We begin with a 75-residue minibinder and its target, a minor capsid protein from Lactobacillales, or possibly one domain of it.

Target sequence: MDLTERLVESINTIIDLPIKCKIGYLTKAETLCAYPLPGGRTLSEDWAGNKERESQFEIGITTKDQKLADQTLWKIANHIDRLQDTHGLVSRDQGFELETIELTGMPYISDQDIQGYSTYLLTIKIMYLQRSERI

Starting binder: MSPEARARRARRAKFFQELAMFRLNVVANGHKRGEFDPELFAEGKRQLEEIKRRFPGFDYSALERRIERIERAVQ

The two are predicted to dock like this:
Amino acid sequence: MDLTERLVESINTIIDLPIKCKIGYLTKAETLCAYPLPGGRTLSEDWAGNKERESQFEIGITTKDQKLADQTLWKIANHIDRLQDTHGLVSRDQGFELETIELTGMPYISDQDIQGYSTYLLTIKIMYLQRSERI
Amino acid sequence: MSPEARARRARRAKFFQELAMFRLNVVANGHKRGEFDPELFAEGKRQLEEIKRRFPGFDYSALERRIERIERAVQ
């Protein structure tokens, strides 16, 4: 099921995105990452084993430059908000069908680390139908 | 509009208000360091007008006061 891959791919279509987004954890260098958060849940399951799922994702930027962080978060937020109306995440392996995608977390700023980097975070919630694997 | 759609719209409006406040705080912090960015501030003001158009009927006074304080500080 390729939800995370499609999300990151979608973010990387943003025109003039300053940093390419990758799946994974933030590093101390300038990075933009997206990753699923723990605590996803099944809202319902049908007779064939298809599940309505709710998952949260975190999108984070590590940088010394508050202006860069602001510009990047704003571009990502506008992009994600438009996806709510367009069903803009489409599985390539038929593993999921998007139901909703919503911006949920306030931007968060960590204190600067010893090298001057701060971390800026944005949280989204994705509700989707997860297709069962048939045998 | 359903109650769920109305609640989602309110959450969207709140999120973009907080994001707009974040940008204004970046501008204000830059000014305190002697690094005022007038283009970023102008963009922040434009963003507020767009948010008000996209999400009418919410209270934007906190953001407007933040802008006024920044305008006075950079005079």

The binder laid its first helix across a surface of target helices and strands. In the middle, its Phe15, Phe16, Leu19 and Phe22 covered a largely nonpolar patch that included the target's Leu73, Trp74, Ala77 and Leu103. Around them, binder side chains formed salt bridges with the target's Lys67, Asp70, Asp81 and Glu102, and the second helix reached in beside target Trp74 and Asp81. All the structures and outcomes we will see were predicted by computer and judged at the interface, and none was measured.

## Candidate 1: N25Q

The first change, N25Q, lengthened an amide in the binder's first helix, where Asn25 had no lasting contact with the target. It was predicted to have a neutral influence on binding. Glutamine found no partner either, and the starting design remained the best design so far.

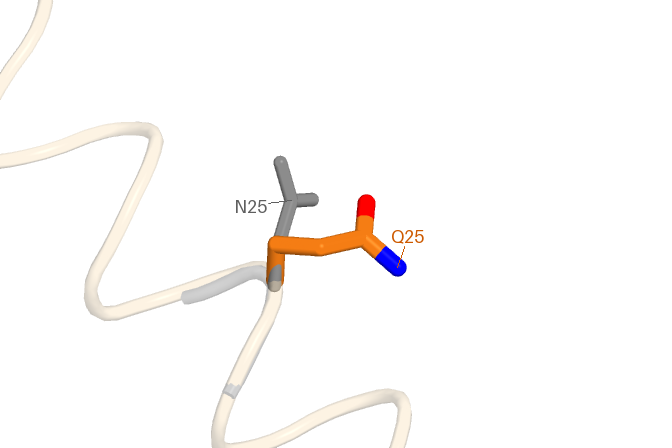
N25Q, with no target residue near enough to draw; close-ups show the old side chain in gray, the new in orange and target residues in blue. The close-ups each come from a single predicted structure, whose polar contacts are dashed; the text counts only contacts that most of the models share.

## Candidate 2: R33E

R33E reversed a charge late in the first helix, at an arginine that did not consistently reach the target. Against the best design so far, it likely tied on binding and was set aside. Glutamate also stayed clear, so its charge probably had little to act on.

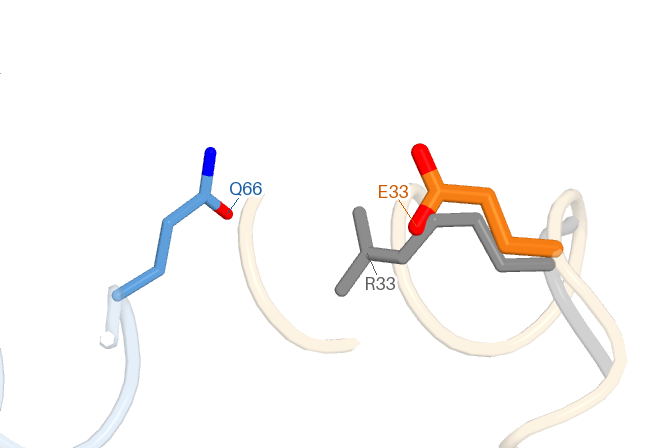
R33E, shown with the target's Gln66.

## Candidate 3: F15V

F15V shrank a first-helix residue that rested against the target's Ala77, Leu103, Gly105 and Leu122. Predicted affinity moved sharply upward, making this the best design so far.

Valine met target Leu103, Thr104 and Gly105. Nearby, binder Glu18 gained a hydrogen bond to the backbone of target Met106, binder Leu19 reached that same methionine, and binder Phe22 reached target Ala69. The smaller side chain may have let the helix settle more closely against the target.

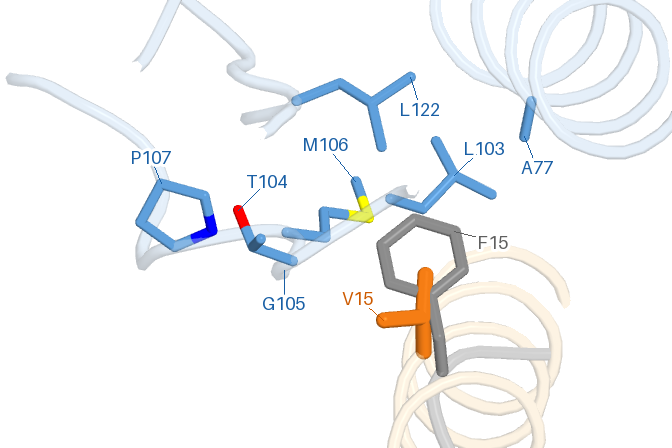
F15V among the target's Ala77, Leu103, Thr104, Gly105, Met106, Pro107 and Leu122.

## Candidate 4: G44A

With Val15 carried forward, G44A added a methyl group in the second helix, at a glycine with no regular target contact. Its computed influence on binding was neutral, and it was not kept. Alanine generally suits a helix better than glycine, but it added no contact here.

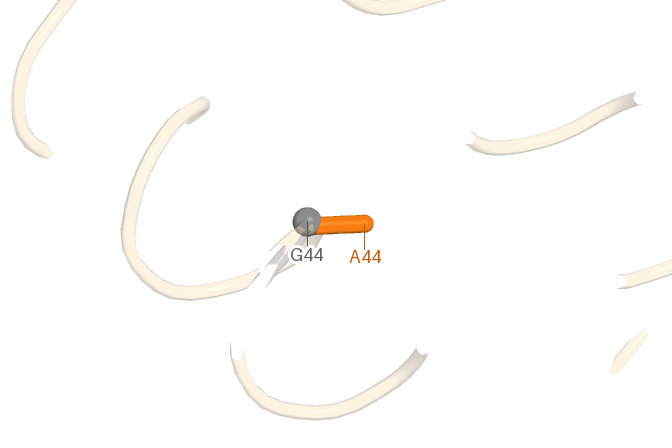
G44A, with no target residue close enough to show.

## Candidate 5: R33Y

R33Y put an aromatic ring in place of the binder's unengaged Arg33. This candidate likely tied with the best design so far on binding, so arginine stayed. Tyrosine, like glutamate, found no stable partner, suggesting that this position lay outside the working interface.

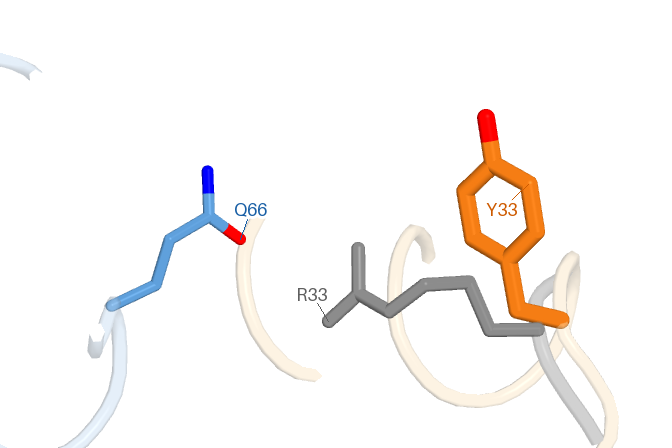
R33Y, shown with the target's Gln66.

## Candidate 6: R23H

R23H replaced a first-helix arginine that lay against the target's Asp70 and Trp74 and formed a salt bridge with the aspartate. Modelled affinity moved upward, and this became the best design so far.

Histidine sat against target Asp70 and hydrogen-bonded to it, while binder Asp37 lost some contact with target Lys67. A compact hydrogen-bonding ring may have fitted here better than a long, flexible charge.

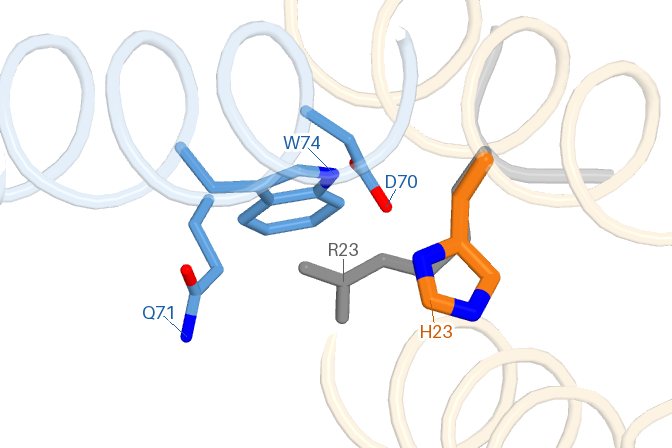
R23H beside the target's Asp70, Gln71 and Trp74.

## Candidate 7: V15F

On the design carrying Val15 and His23, V15F restored the original ring where valine touched the target's Leu103 and Thr104. The change was predicted to disfavor binding and was dropped.

Phenylalanine met target Leu103 and Gly105. However, binder Glu18 and Leu19 lost their hydrogen bonds to target Met106 and Trp74, and binder Phe22 left target Ala69. Again, the ring seemed too bulky for close seating.

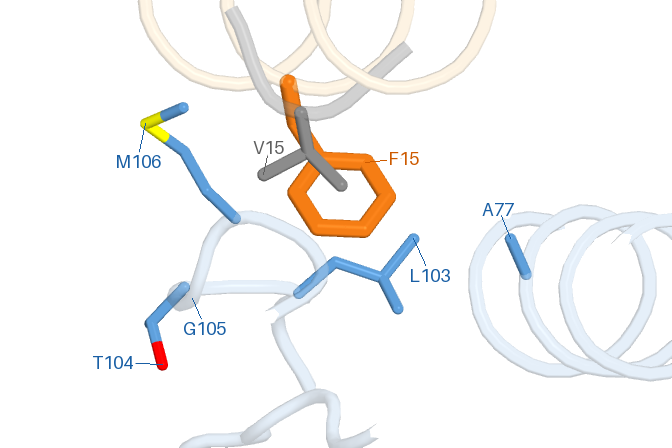
V15F among the target's Ala77, Leu103, Thr104, Gly105 and Met106.

## Candidate 8: F16N

F16N put a small amide at a first-helix position whose ring spanned the target's Trp74, Ala77, Asn78, Asp81 and Leu103. Against the best design so far, it likely lost heavily on binding, so phenylalanine stayed.

Asparagine only grazed target Trp74 and Asp81. Binder Ile51 and Arg54 also lost their respective links to target Trp74 and Asn78. A new salt bridge from binder Arg12 to target Asp85 apparently could not replace that broad nonpolar cover.

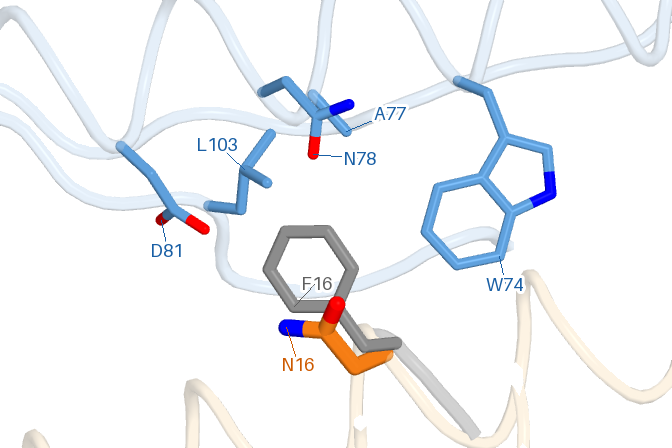
F16N facing the target's Trp74, Ala77, Asn78, Asp81 and Leu103.

## Candidate 9: V15I

V15I added one carbon to the valine lying against the target's Leu103 and Thr104. Predicted affinity hardly moved, and valine was retained.

Isoleucine contacted target Leu103 and Gly105. The hydrogen bonds of binder Glu18 and Leu19 disappeared, as with phenylalanine, so their loss alone could not explain the ring's result. A modest branched side chain seemed acceptable.

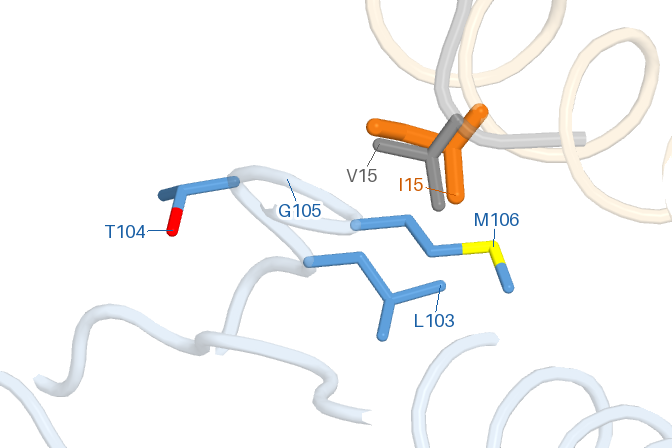
V15I beside the target's Leu103, Thr104, Gly105 and Met106.

## Candidate 10: F22E

F22E introduced a charge into the first helix, where the ring touched the target's Ala69, Asp70, Met106 and Tyr120. It was computed to disfavor binding and was discarded.

Glutamate lay against target Met106 and Tyr108 instead, and binder Leu19 lost its backbone hydrogen bond to target Trp74. A carboxylate probably made a poor substitute on this partly nonpolar surface, especially near the target's acidic Asp70.

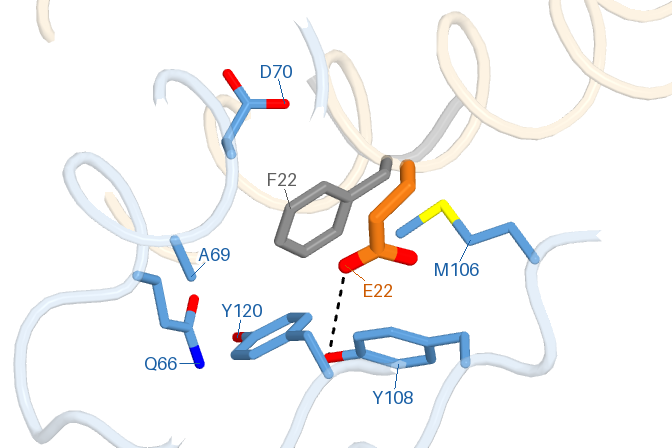
F22E among the target's Gln66, Ala69, Asp70, Met106, Tyr108 and Tyr120.

## Candidate 11: R11T

R11T removed a first-helix arginine that paired with the target's Glu102 but also sat near its positive Lys125. The candidate likely tied on binding with the best design so far and was not adopted. Threonine touched target Thr104 instead. Losing an attraction and a repulsion together may have balanced out.

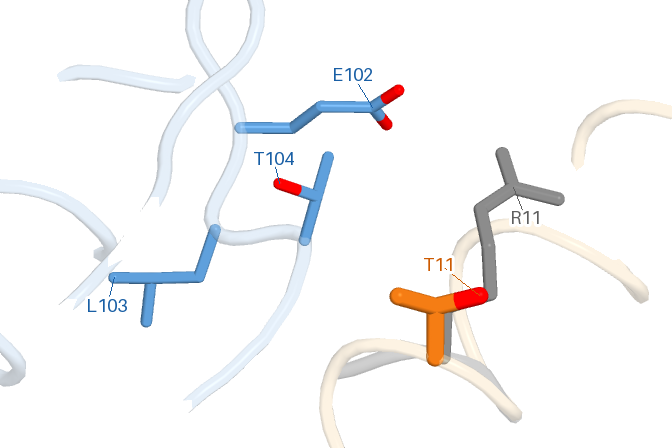
R11T beside the target's Glu102, Leu103 and Thr104.

## Candidate 12: N29M

N29M replaced a first-helix asparagine that hydrogen-bonded to the target's Gln66. Computed affinity stayed about level, and asparagine remained. Methionine merely brushed that glutamine, and binder Leu19 lost its backbone hydrogen bond to target Trp74. Neither bond appeared essential.

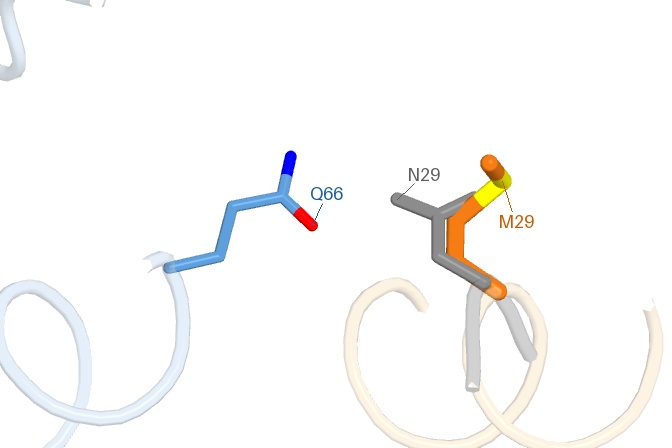
N29M next to the target's Gln66.

## Candidate 13: R54Q

In the second helix, R54Q removed an arginine that hydrogen-bonded to the target's Asn78 and formed a salt bridge with its Asp81. The predicted influence on binding was neutral, so the change was left behind. Glutamine held neither contact. Perhaps those polar links were worth little in competition with water.

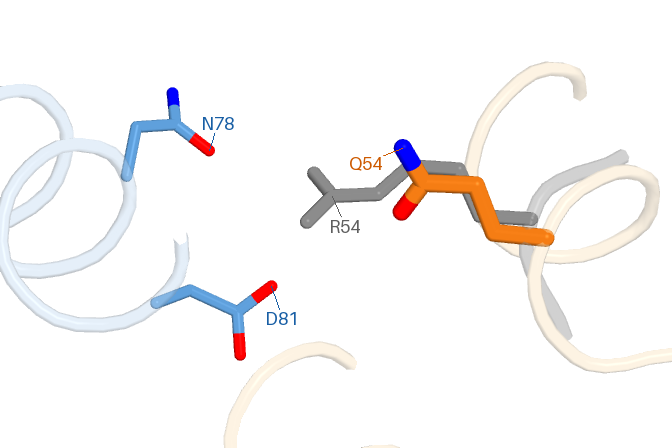
R54Q near the target's Asn78 and Asp81.

## Candidate 14: I51V

I51V trimmed a second-helix isoleucine resting on the target's Trp74. Against the best design so far, it likely tied on binding and was not kept. Valine only skimmed the tryptophan, possibly at little cost because binder Phe16 and Leu19 already covered that ring.

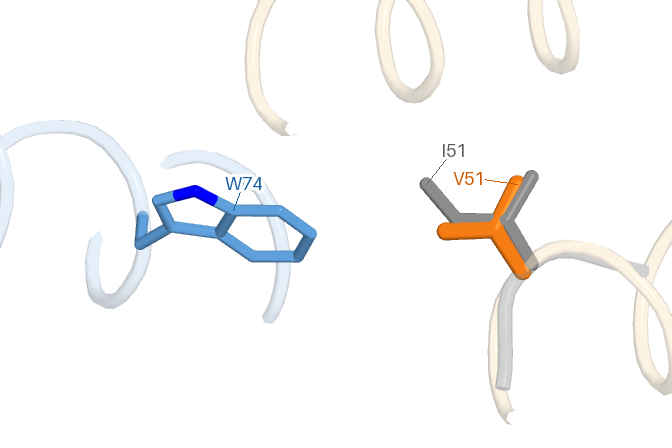
I51V next to the target's Trp74.

## Candidate 15: V15A

V15A cut away the branches of the valine touching the target's Leu103 and Thr104. Predicted affinity moved steeply downward, and valine stayed.

Alanine reached only target Leu103, while binder Phe22 shifted from target Met106 to Pro107. Taken together, the variants suggested a size window: alanine filled too little, phenylalanine too much, and valine or isoleucine fitted.

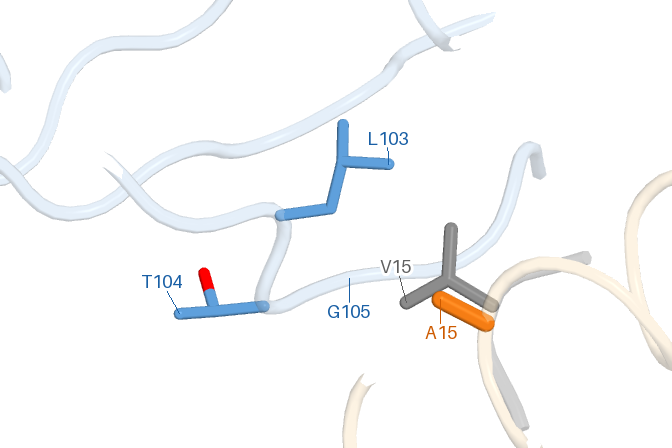
V15A beside the target's Leu103, Thr104 and Gly105.

## Candidate 16: N29R

N29R placed a long, positive side chain where binder Asn29 hydrogen-bonded to the target's Gln66. It was predicted to disfavor binding and was dropped.

Arginine kept a hydrogen bond to that glutamine and also lay against it. Binder Leu19 lost its backbone bond to target Trp74, but that had also happened with the tolerated methionine. The contacts therefore left this result unexplained.

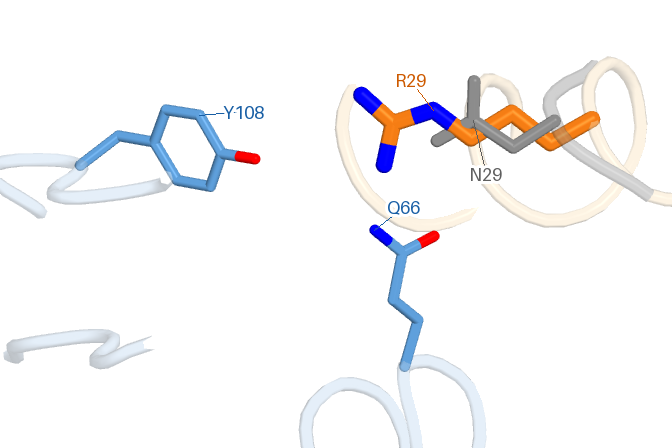
N29R with the target's Gln66 and Tyr108.

## Candidate 17: F22N

F22N substituted a small, uncharged amide for the ring contacting the target's Ala69, Asp70, Met106 and Tyr120. It likely lost on binding to the best design so far and was set aside.

Asparagine touched only target Ile109. Binder Val15 left target Thr104, and binder Leu19 slid from target Met106 to Pro107. Since both polar replacements fared worse, the missing ring probably mattered more than charge alone.

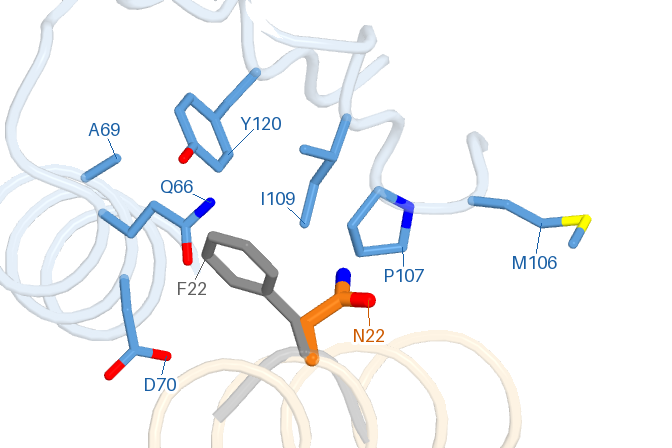
F22N among the target's Gln66, Ala69, Asp70, Met106, Pro107, Ile109 and Tyr120.

The best design overall was candidate 6, carrying F15V and R23H. It was predicted to bind far better than the starting design, with a confidently modelled interface.

Final binder: MSPEARARRARRAKVFQELAMFHLNVVANGHKRGEFDPELFAEGKRQLEEIKRRFPGFDYSALERRIERIERAVQ

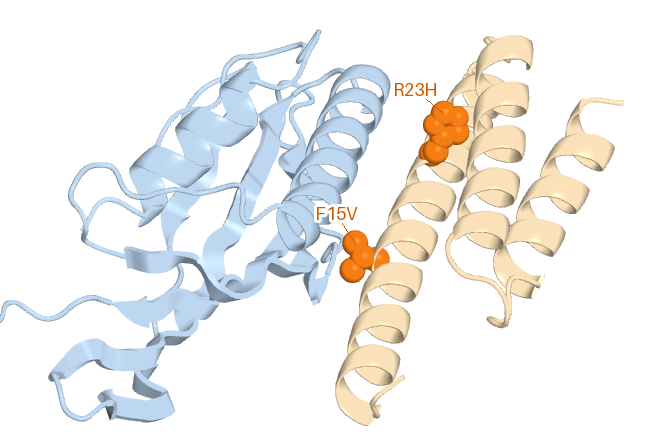
The final complex, with the target in pale blue, the binder in pale orange and side chains that differ from the start as orange spheres.

So what did this target want? The predictions favored a nonpolar face on the binder's first helix, sized position by position. At 15, facing target Leu103 and Thr104, they favored branched valine or isoleucine over phenylalanine and especially alanine. They favored keeping Phe16 over target Trp74 and Ala77, and Phe22 against target Met106 and Tyr120. Binder Leu19 lay between those rings, though it was never varied. At 23, they preferred histidine to arginine as the partner for target Asp70.

Elsewhere, the predictions were more forgiving. The changes tried at binder positions 25, 33 and 44, away from the contact surface, made little difference, as did trimming Ile51 or giving up the salt bridge at either 11 or 54. What they argued against was a side chain too small or too large at 15, the polar replacements tried for the rings at 16 and 22, and arginine at 29.